Target, a DUF2441 domain-containing protein from Comamonas: MMNLFHVAPIPLGVGSVIEPGNWGRLMRFNDQQSFVVRRERIFEEVRAAHYPGKPSRMNCIFCLVFSSDAAAYRDEFGPRNIIYEVEATRESAPVHIAPIALVPSEEVSGLVQAAHNYWSFSLVDHAKASGTDQQPHLVSNVVTKTMAASVPETLLGCSVRVVSRFDELER

Starting 73-residue minibinder: MRLRRVRVLLPADFANDPDGRRLLRALADLIVTYDLDTPEQREALRLAREYAAEANEESDEESGVRYAIVEED

Computed backbone of the complex, before any changes:
Amino acid sequence: MMNLFHVAPIPLGVGSVIEPGNWGRLMRFNDQQSFVVRRERIFEEVRAAHYPGKPSRMNCIFCLVFSSDAAAYRDEFGPRNIIYEVEATRESAPVHIAPIALVPSEEVSGLVQAAHNYWSFSLVDHAKASGTDQQPHLVSNVVTKTMAASVPETLLGCSVRVVSRFDELER
Amino acid sequence: MRLRRVRVLLPADFANDPDGRRLLRALADLIVTYDLDTPEQREALRLAREYAAEANEESDEESGVRYAIVEED
């Protein structure tokens, strides 16, 4: 089973468990009139109405598929963040993978359509469109090519357990 | 088994970030469980508290970095 990467701002040990919901707790604390909170509300409303099998951004772990993507994500937040290899604590948890770029970072018209674009994104459908869907071992290559213009994020609808620490701080 | 559930707040004071956008990406409200019967996880929690204390000593108000590690019961 392939493990994922999670960027966290504090030392953890192998076996430590991270609960979902960090982003949701931040949204509830933040100014309810801010663009980010309003965007997240719309994204959750569209998910609940049209994509109920997908994990809620308000109650998930945000992860990355590759350590290189995690390093890029960590660099955006600053040097005190630590990259962990993690595994889901449940085998059947809801999962969603989509480019971060599909989430608007500033006020835009058409937030409902942006939410649909985000929730309807499918790596499998992209693999089929590229002609690699009949070769499962090449799906990873399709993921890499599809995400070349935008770092993918993976939403995992359960707790994760720390497997190891990926530490680049020695230099 | 001795489980310790902690809540990690970063930053502890959003009032110092007028935009709020950058700090939200820093995962400021994390809940973690450590198993204190496991020496490695016991040490990790000890290091986490030291890490937070050091970061708070080095922080200035412009950075907005303020750790709060609160035990959840």

The binder's second strand paired with target Val17 and Glu19 and ran alongside the helix bearing Asn22, Arg25 and Leu26. Its second helix covered the target's Pro9–Val14 loop. All structures and binding effects were computed rather than measured, and may be mistaken. Every edit was to the binder.

The first design, A26P + A28S, replaced a loop alanine that grazed target Phe77 and a strand alanine that grazed target Asn22 and Leu26. Scoring suggested better binding, and this became the working design. Pro26 rested against target Phe77, while Ser28 met target Pro9 and hydrogen-bonded to Asn22. Either closer fit may have helped.

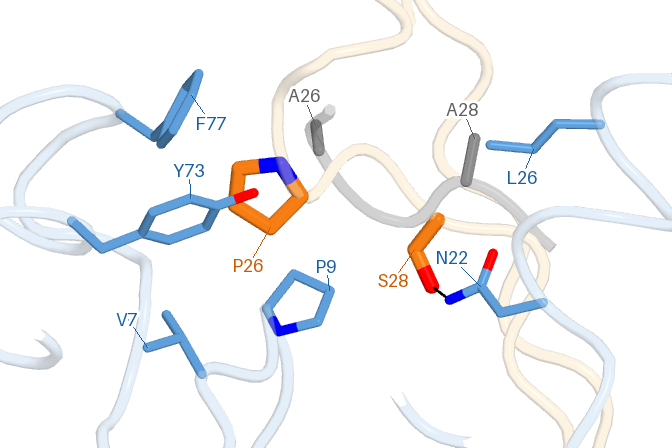
A28S and A26P near target Pro9, Asn22 and Phe77, with old side chains gray, new ones orange and target residues blue. Throughout, dashed lines are the polar contacts of just the one model drawn; the discussion ignores those that don't recur across predictions.

D29V + T33E altered the second strand, where Asp29 formed a salt bridge with target Arg25 and Thr33 paired with target Val17. This binder was probably far weaker than the working design. Val29 reached target Phe29 but lost the bridge, and Glu33 lay near target Glu19, suggesting charge repulsion.

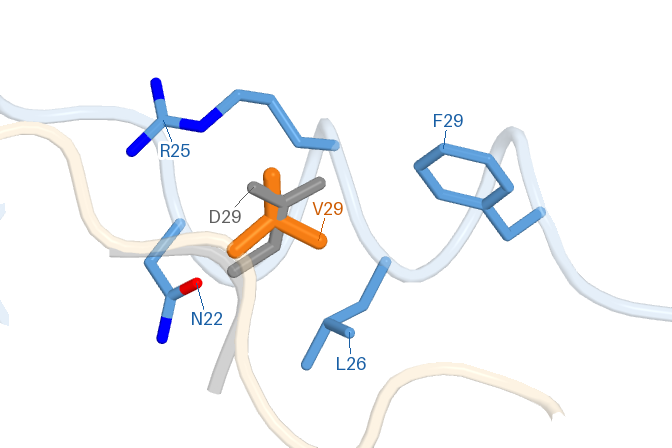
D29V beside target Asn22, Arg25, Leu26 and Phe29.

L10N + Q41W + A48T replaced residues touching target Pro9, Gly15/Ser16 and Ile10/Pro11, respectively. Our model estimated greatly diminished binding. The binder shifted, Asn10 lost contact, and Trp41 met target Val17 without the glutamine's hydrogen bonds to Ser16. Thr48 moved to target Leu12 and Gly13. Added bulk may have disturbed the helix's close fit.

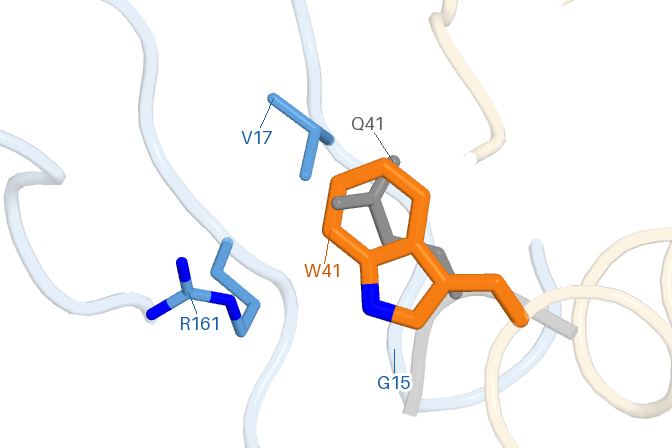
Q41W near target Gly15 and Val17, with the earlier binder overlaid on the new pose.

D29V + L30E + Y51R changed the aspartate bridging to target Arg25, a leucine against target Ile18, and a helix tyrosine spanning target Ile10, Pro11, Arg80 and Ile82. Scoring pointed to better binding, making this the working design. In a shifted pose, Glu30 took over the Arg25 bridge, Val29 met target Phe29, and Arg51 hydrogen-bonded to the target's Pro9 backbone. Valine at 29 was thus tolerable, perhaps because its neighbor now supplied the negative charge.

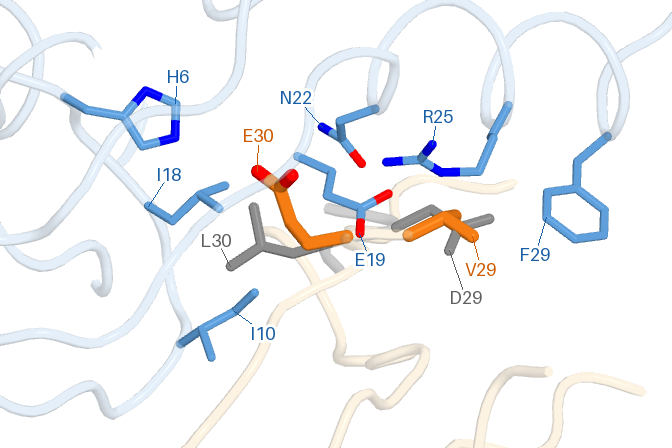
L30E and D29V near target Ile10, Asn22, Arg25 and Phe29.

A12V + I31V involved a loop alanine without steady contact and a strand isoleucine that paired with target Glu19 and leaned on Arg25. The result was probably a much weaker binder. Val31 kept those contacts and Val12 made none, but the pose moved and binder Glu30 left target Ile10. The cause was unclear.

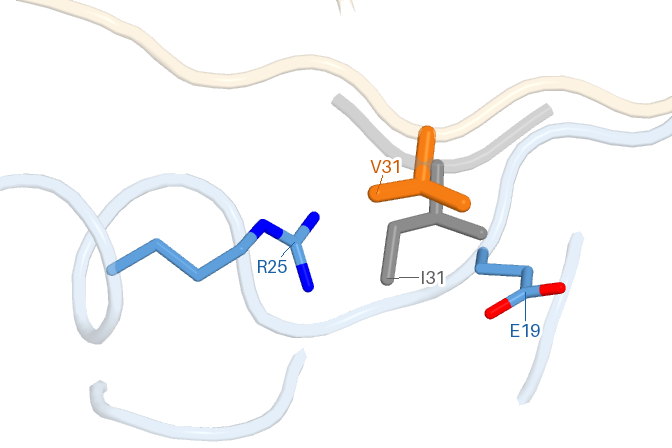
I31V beside target Glu19 and Arg25.

L23V + L27I reshaped leucines lying against target Trp23 and Phe29. The model estimated a steep fall in binding. The binder shifted, Val23 lost contact, and Ile27 only brushed target Leu26. Side chains branching nearer the backbone may have reached these aromatic rings less well.

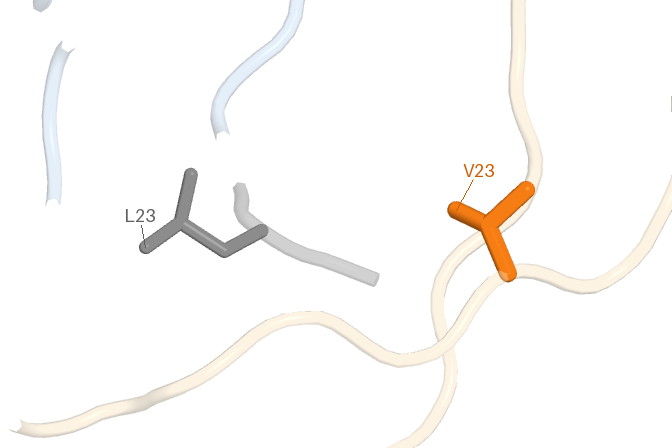
L23V, with the earlier binder overlaid on the new pose.

I31V + T33E changed both residues whose backbones paired with target Glu19 and Val17. Scoring suggested far poorer binding. No reliable pose emerged, although repulsion between Glu33 and target Glu19 was again plausible.

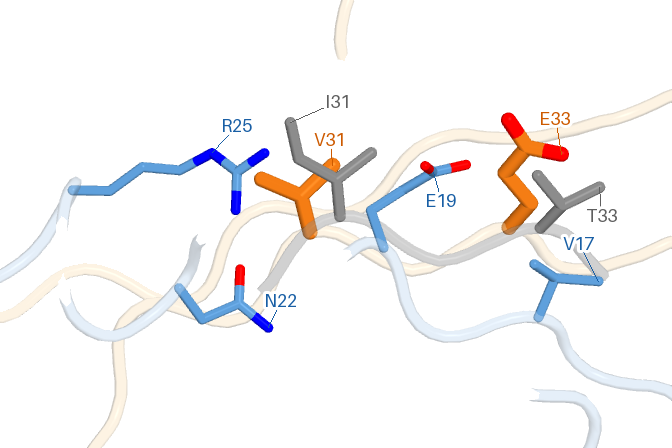
I31V and T33E near target Val17, Glu19 and Arg25.

R25E + I31V combined the shortening of Ile31 with charge reversal at binder Arg25, whose backbone bonded to target Asn30. This binder was probably much weaker than the working design. Its placement was uncertain, but nearby target Asp31 might have disfavored the added acid.

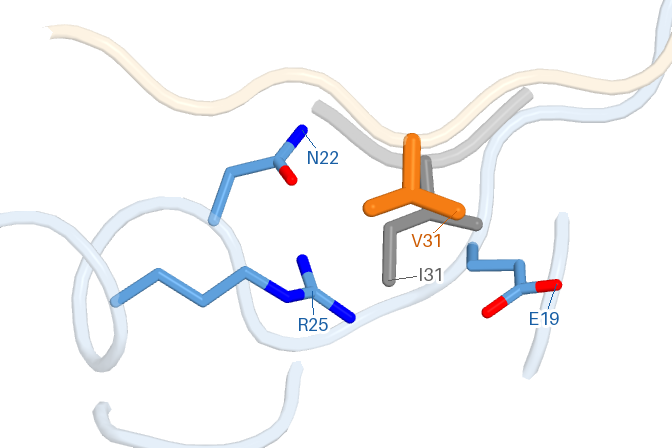
I31V near target Glu19, Asn22 and Arg25.

R25E + I31V + T33E altered the backbone partners of target Asn30, Glu19 and Val17 together. Our model estimated sharply reduced binding. It found no dependable pose, so the contributions could not be separated.

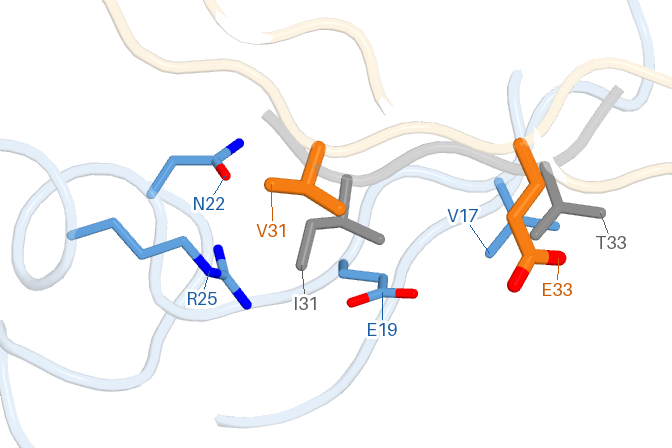
I31V and T33E beside target Val17, Glu19, Asn22 and Arg25.

D13N + R51Y neutralized a loop aspartate touching target Arg80 and restored tyrosine in place of the arginine at target Pro9 and Pro11. Scoring indicated far poorer binding. The pose was unresolved; attraction to Arg80 may have been lost, or tyrosine may no longer have suited the shifted interface.

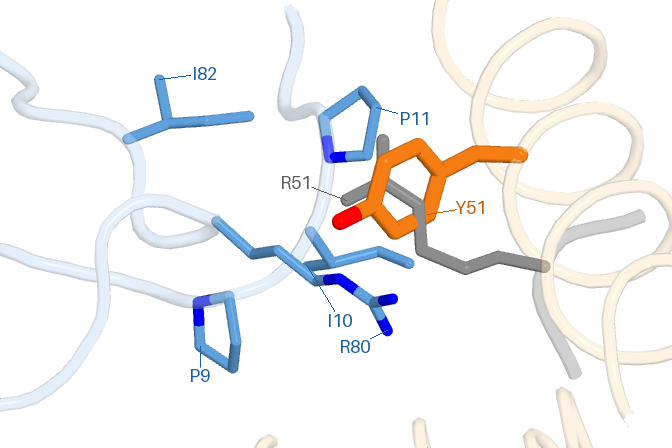
R51Y near target Pro9, Pro11 and Arg80.

D17W + R22K + E30T replaced Asp17 against target Phe77, Arg22 against target Val36, Ser105 and Glu106, and Glu30, the partner of target Arg25. The resulting binder was probably considerably weaker. Trp17 retained Phe77 and Thr30 hydrogen-bonded to target Asn22, but the salt bridge vanished and Lys22 disengaged. Lysine's smaller head group perhaps could not reproduce arginine's contacts.

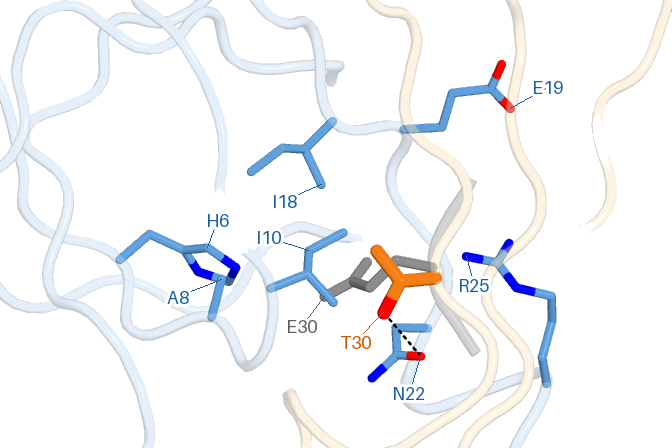
E30T near target Ile10, Asn22 and Arg25.

L24G + I31V trimmed a loop leucine touching target Asn30 and Asp31, and the isoleucine at target Glu19. The model estimated a large loss of binding. Val31 stayed paired, but Gly24 lost contact as the pose moved. Glycine may have both removed packing and loosened the loop.

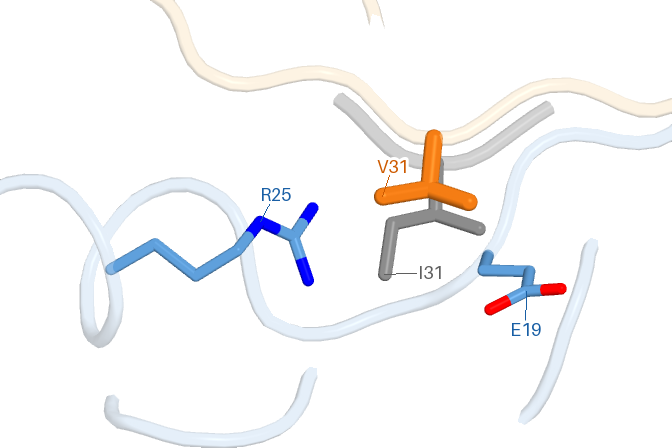
I31V next to target Glu19 and Arg25.

D13N + R25E + V29D changed the binder's contacts with target Arg80, Asn30 and Arg25/Phe29, respectively. Scoring suggested much poorer binding. Without a trustworthy pose the reason remained open, though Asp29 would have put a second acid beside binder Glu30.

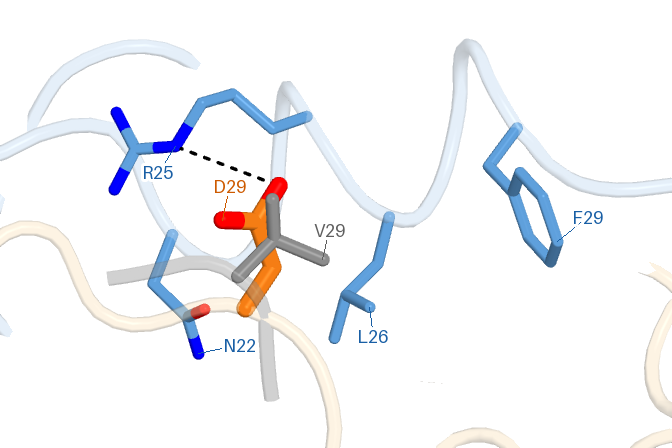
V29D near target Asn22, Arg25 and Phe29.

F14V + P18S + L23V shrank Phe14, which skimmed target Leu26 and Phe77, Pro18 against target Phe77, and Leu23 against target Trp23. With these edits the binder was probably far weaker. The pose shifted and none of the replacements held contact, consistent with lost hydrophobic packing.

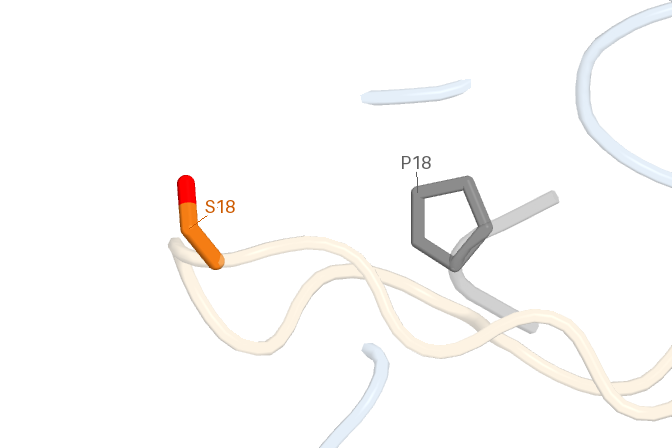
P18S, with the earlier binder overlaid on the new pose.

R21T + R25E removed two binder arginines, one without steady contact and one backbone-bonded to target Asn30. Our model estimated greatly diminished binding. Neither replacement engaged the target, and in the altered pose Glu30 lost its bridge to target Arg25. The charge changes may have displaced the loop.

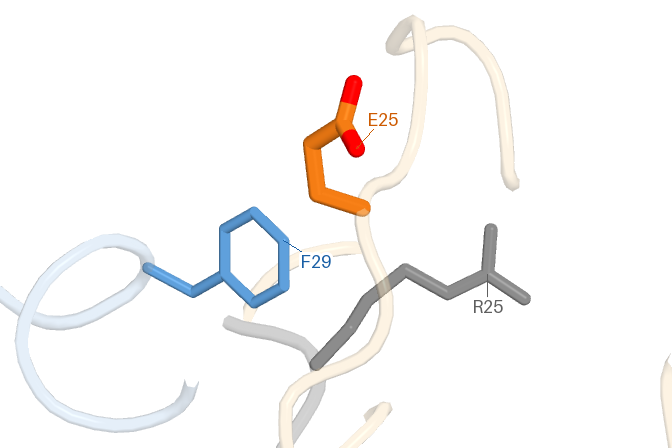
R25E near target Phe29, with the earlier binder overlaid on the new pose.

R5Q + D17S + E40T replaced the arginine bridging to target Glu19, the aspartate at target Phe77, and a helix glutamate bonded to the target's Val14 backbone. Scoring pointed to far poorer binding. No placement was reliable, but neutral glutamine could not have kept the salt bridge.

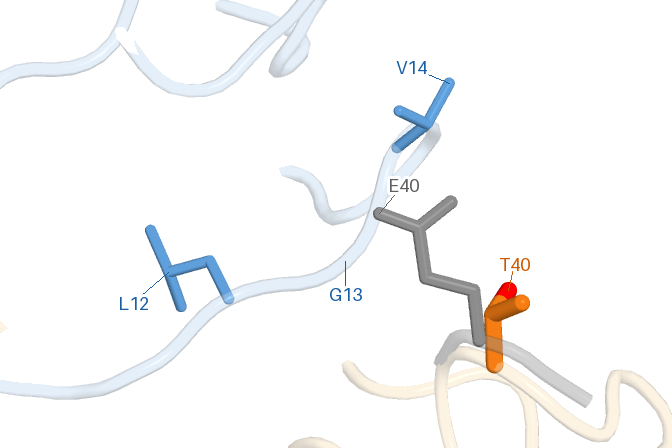
E40T near target Leu12, Gly13 and Val14.

D17F + L23E exchanged the residues touching target Phe77 and Trp23. This binder was probably much weaker than the working design. It shifted, and neither new side chain made steady contact. Glutamate likely suited the tryptophan's nonpolar face poorly, and phenylalanine gained no ring stacking.

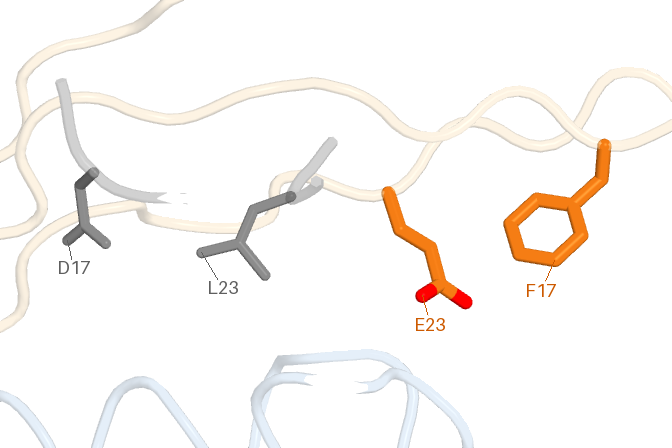
L23E and D17F, with the earlier binder overlaid on the new pose.

R5Y + D19E + E40Q altered the salt bridges to target Glu19 and Arg39 and the hydrogen bond to target Val14. The model estimated a sharp drop in binding. The pose was indeterminate; tyrosine lacked the charge for the first bridge, and the longer glutamate may have misaligned the second.

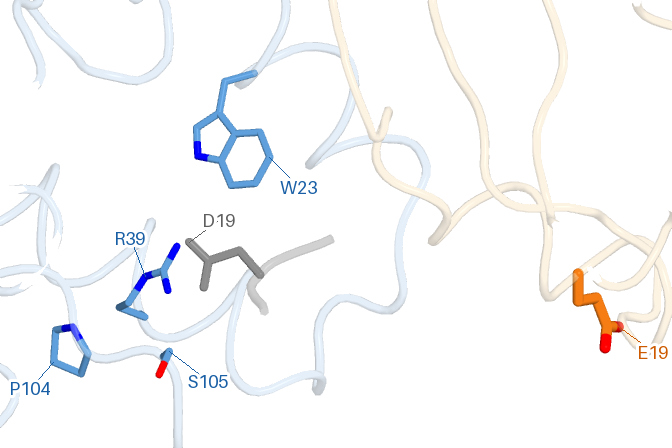
D19E near target Trp23 and Arg39, with the variant overlaid on the earlier pose.

The best design carried A26P + A28S + D29V + L30E + Y51R. It had a confidently modelled interface and was predicted to bind far better than the start.

Its sequence: MRLRRVRVLLPADFANDPDGRRLLRPLSVEIVTYDLDTPEQREALRLARERAAEANEESDEESGVRYAIVEED

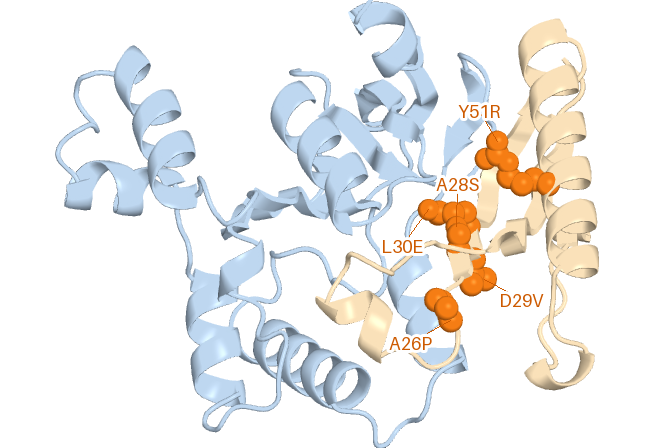
The final complex, with the target pale blue, the binder pale orange and changed side chains as orange spheres.

Because edits always came in groups, preferences at single positions remained inferences. The predictions favored a binder strand paired with target Val17 and Glu19, carrying Ile31 and an uncharged Thr33, with an acid at 30 for target Arg25. They favored nonpolar side chains at 18, 23, 27 and 29 for target Phe77, Trp23 and Phe29, along with Pro26 and a small, polar Ser28. Over the target's Pro9–Ser16 stretch, they favored small Ala48 and hydrogen bonding from Glu40, Gln41 and Arg51. At the edges, binder Arg5, Asp13, Asp19 and Arg22 complemented target Glu19, Arg80, Arg39 and Glu106.

The predictions disfavored designs that put an acid at binder position 25 or 33, shortened Leu23, Leu24 or Ile31, added bulk at 41, or left target Arg25 without an acidic partner.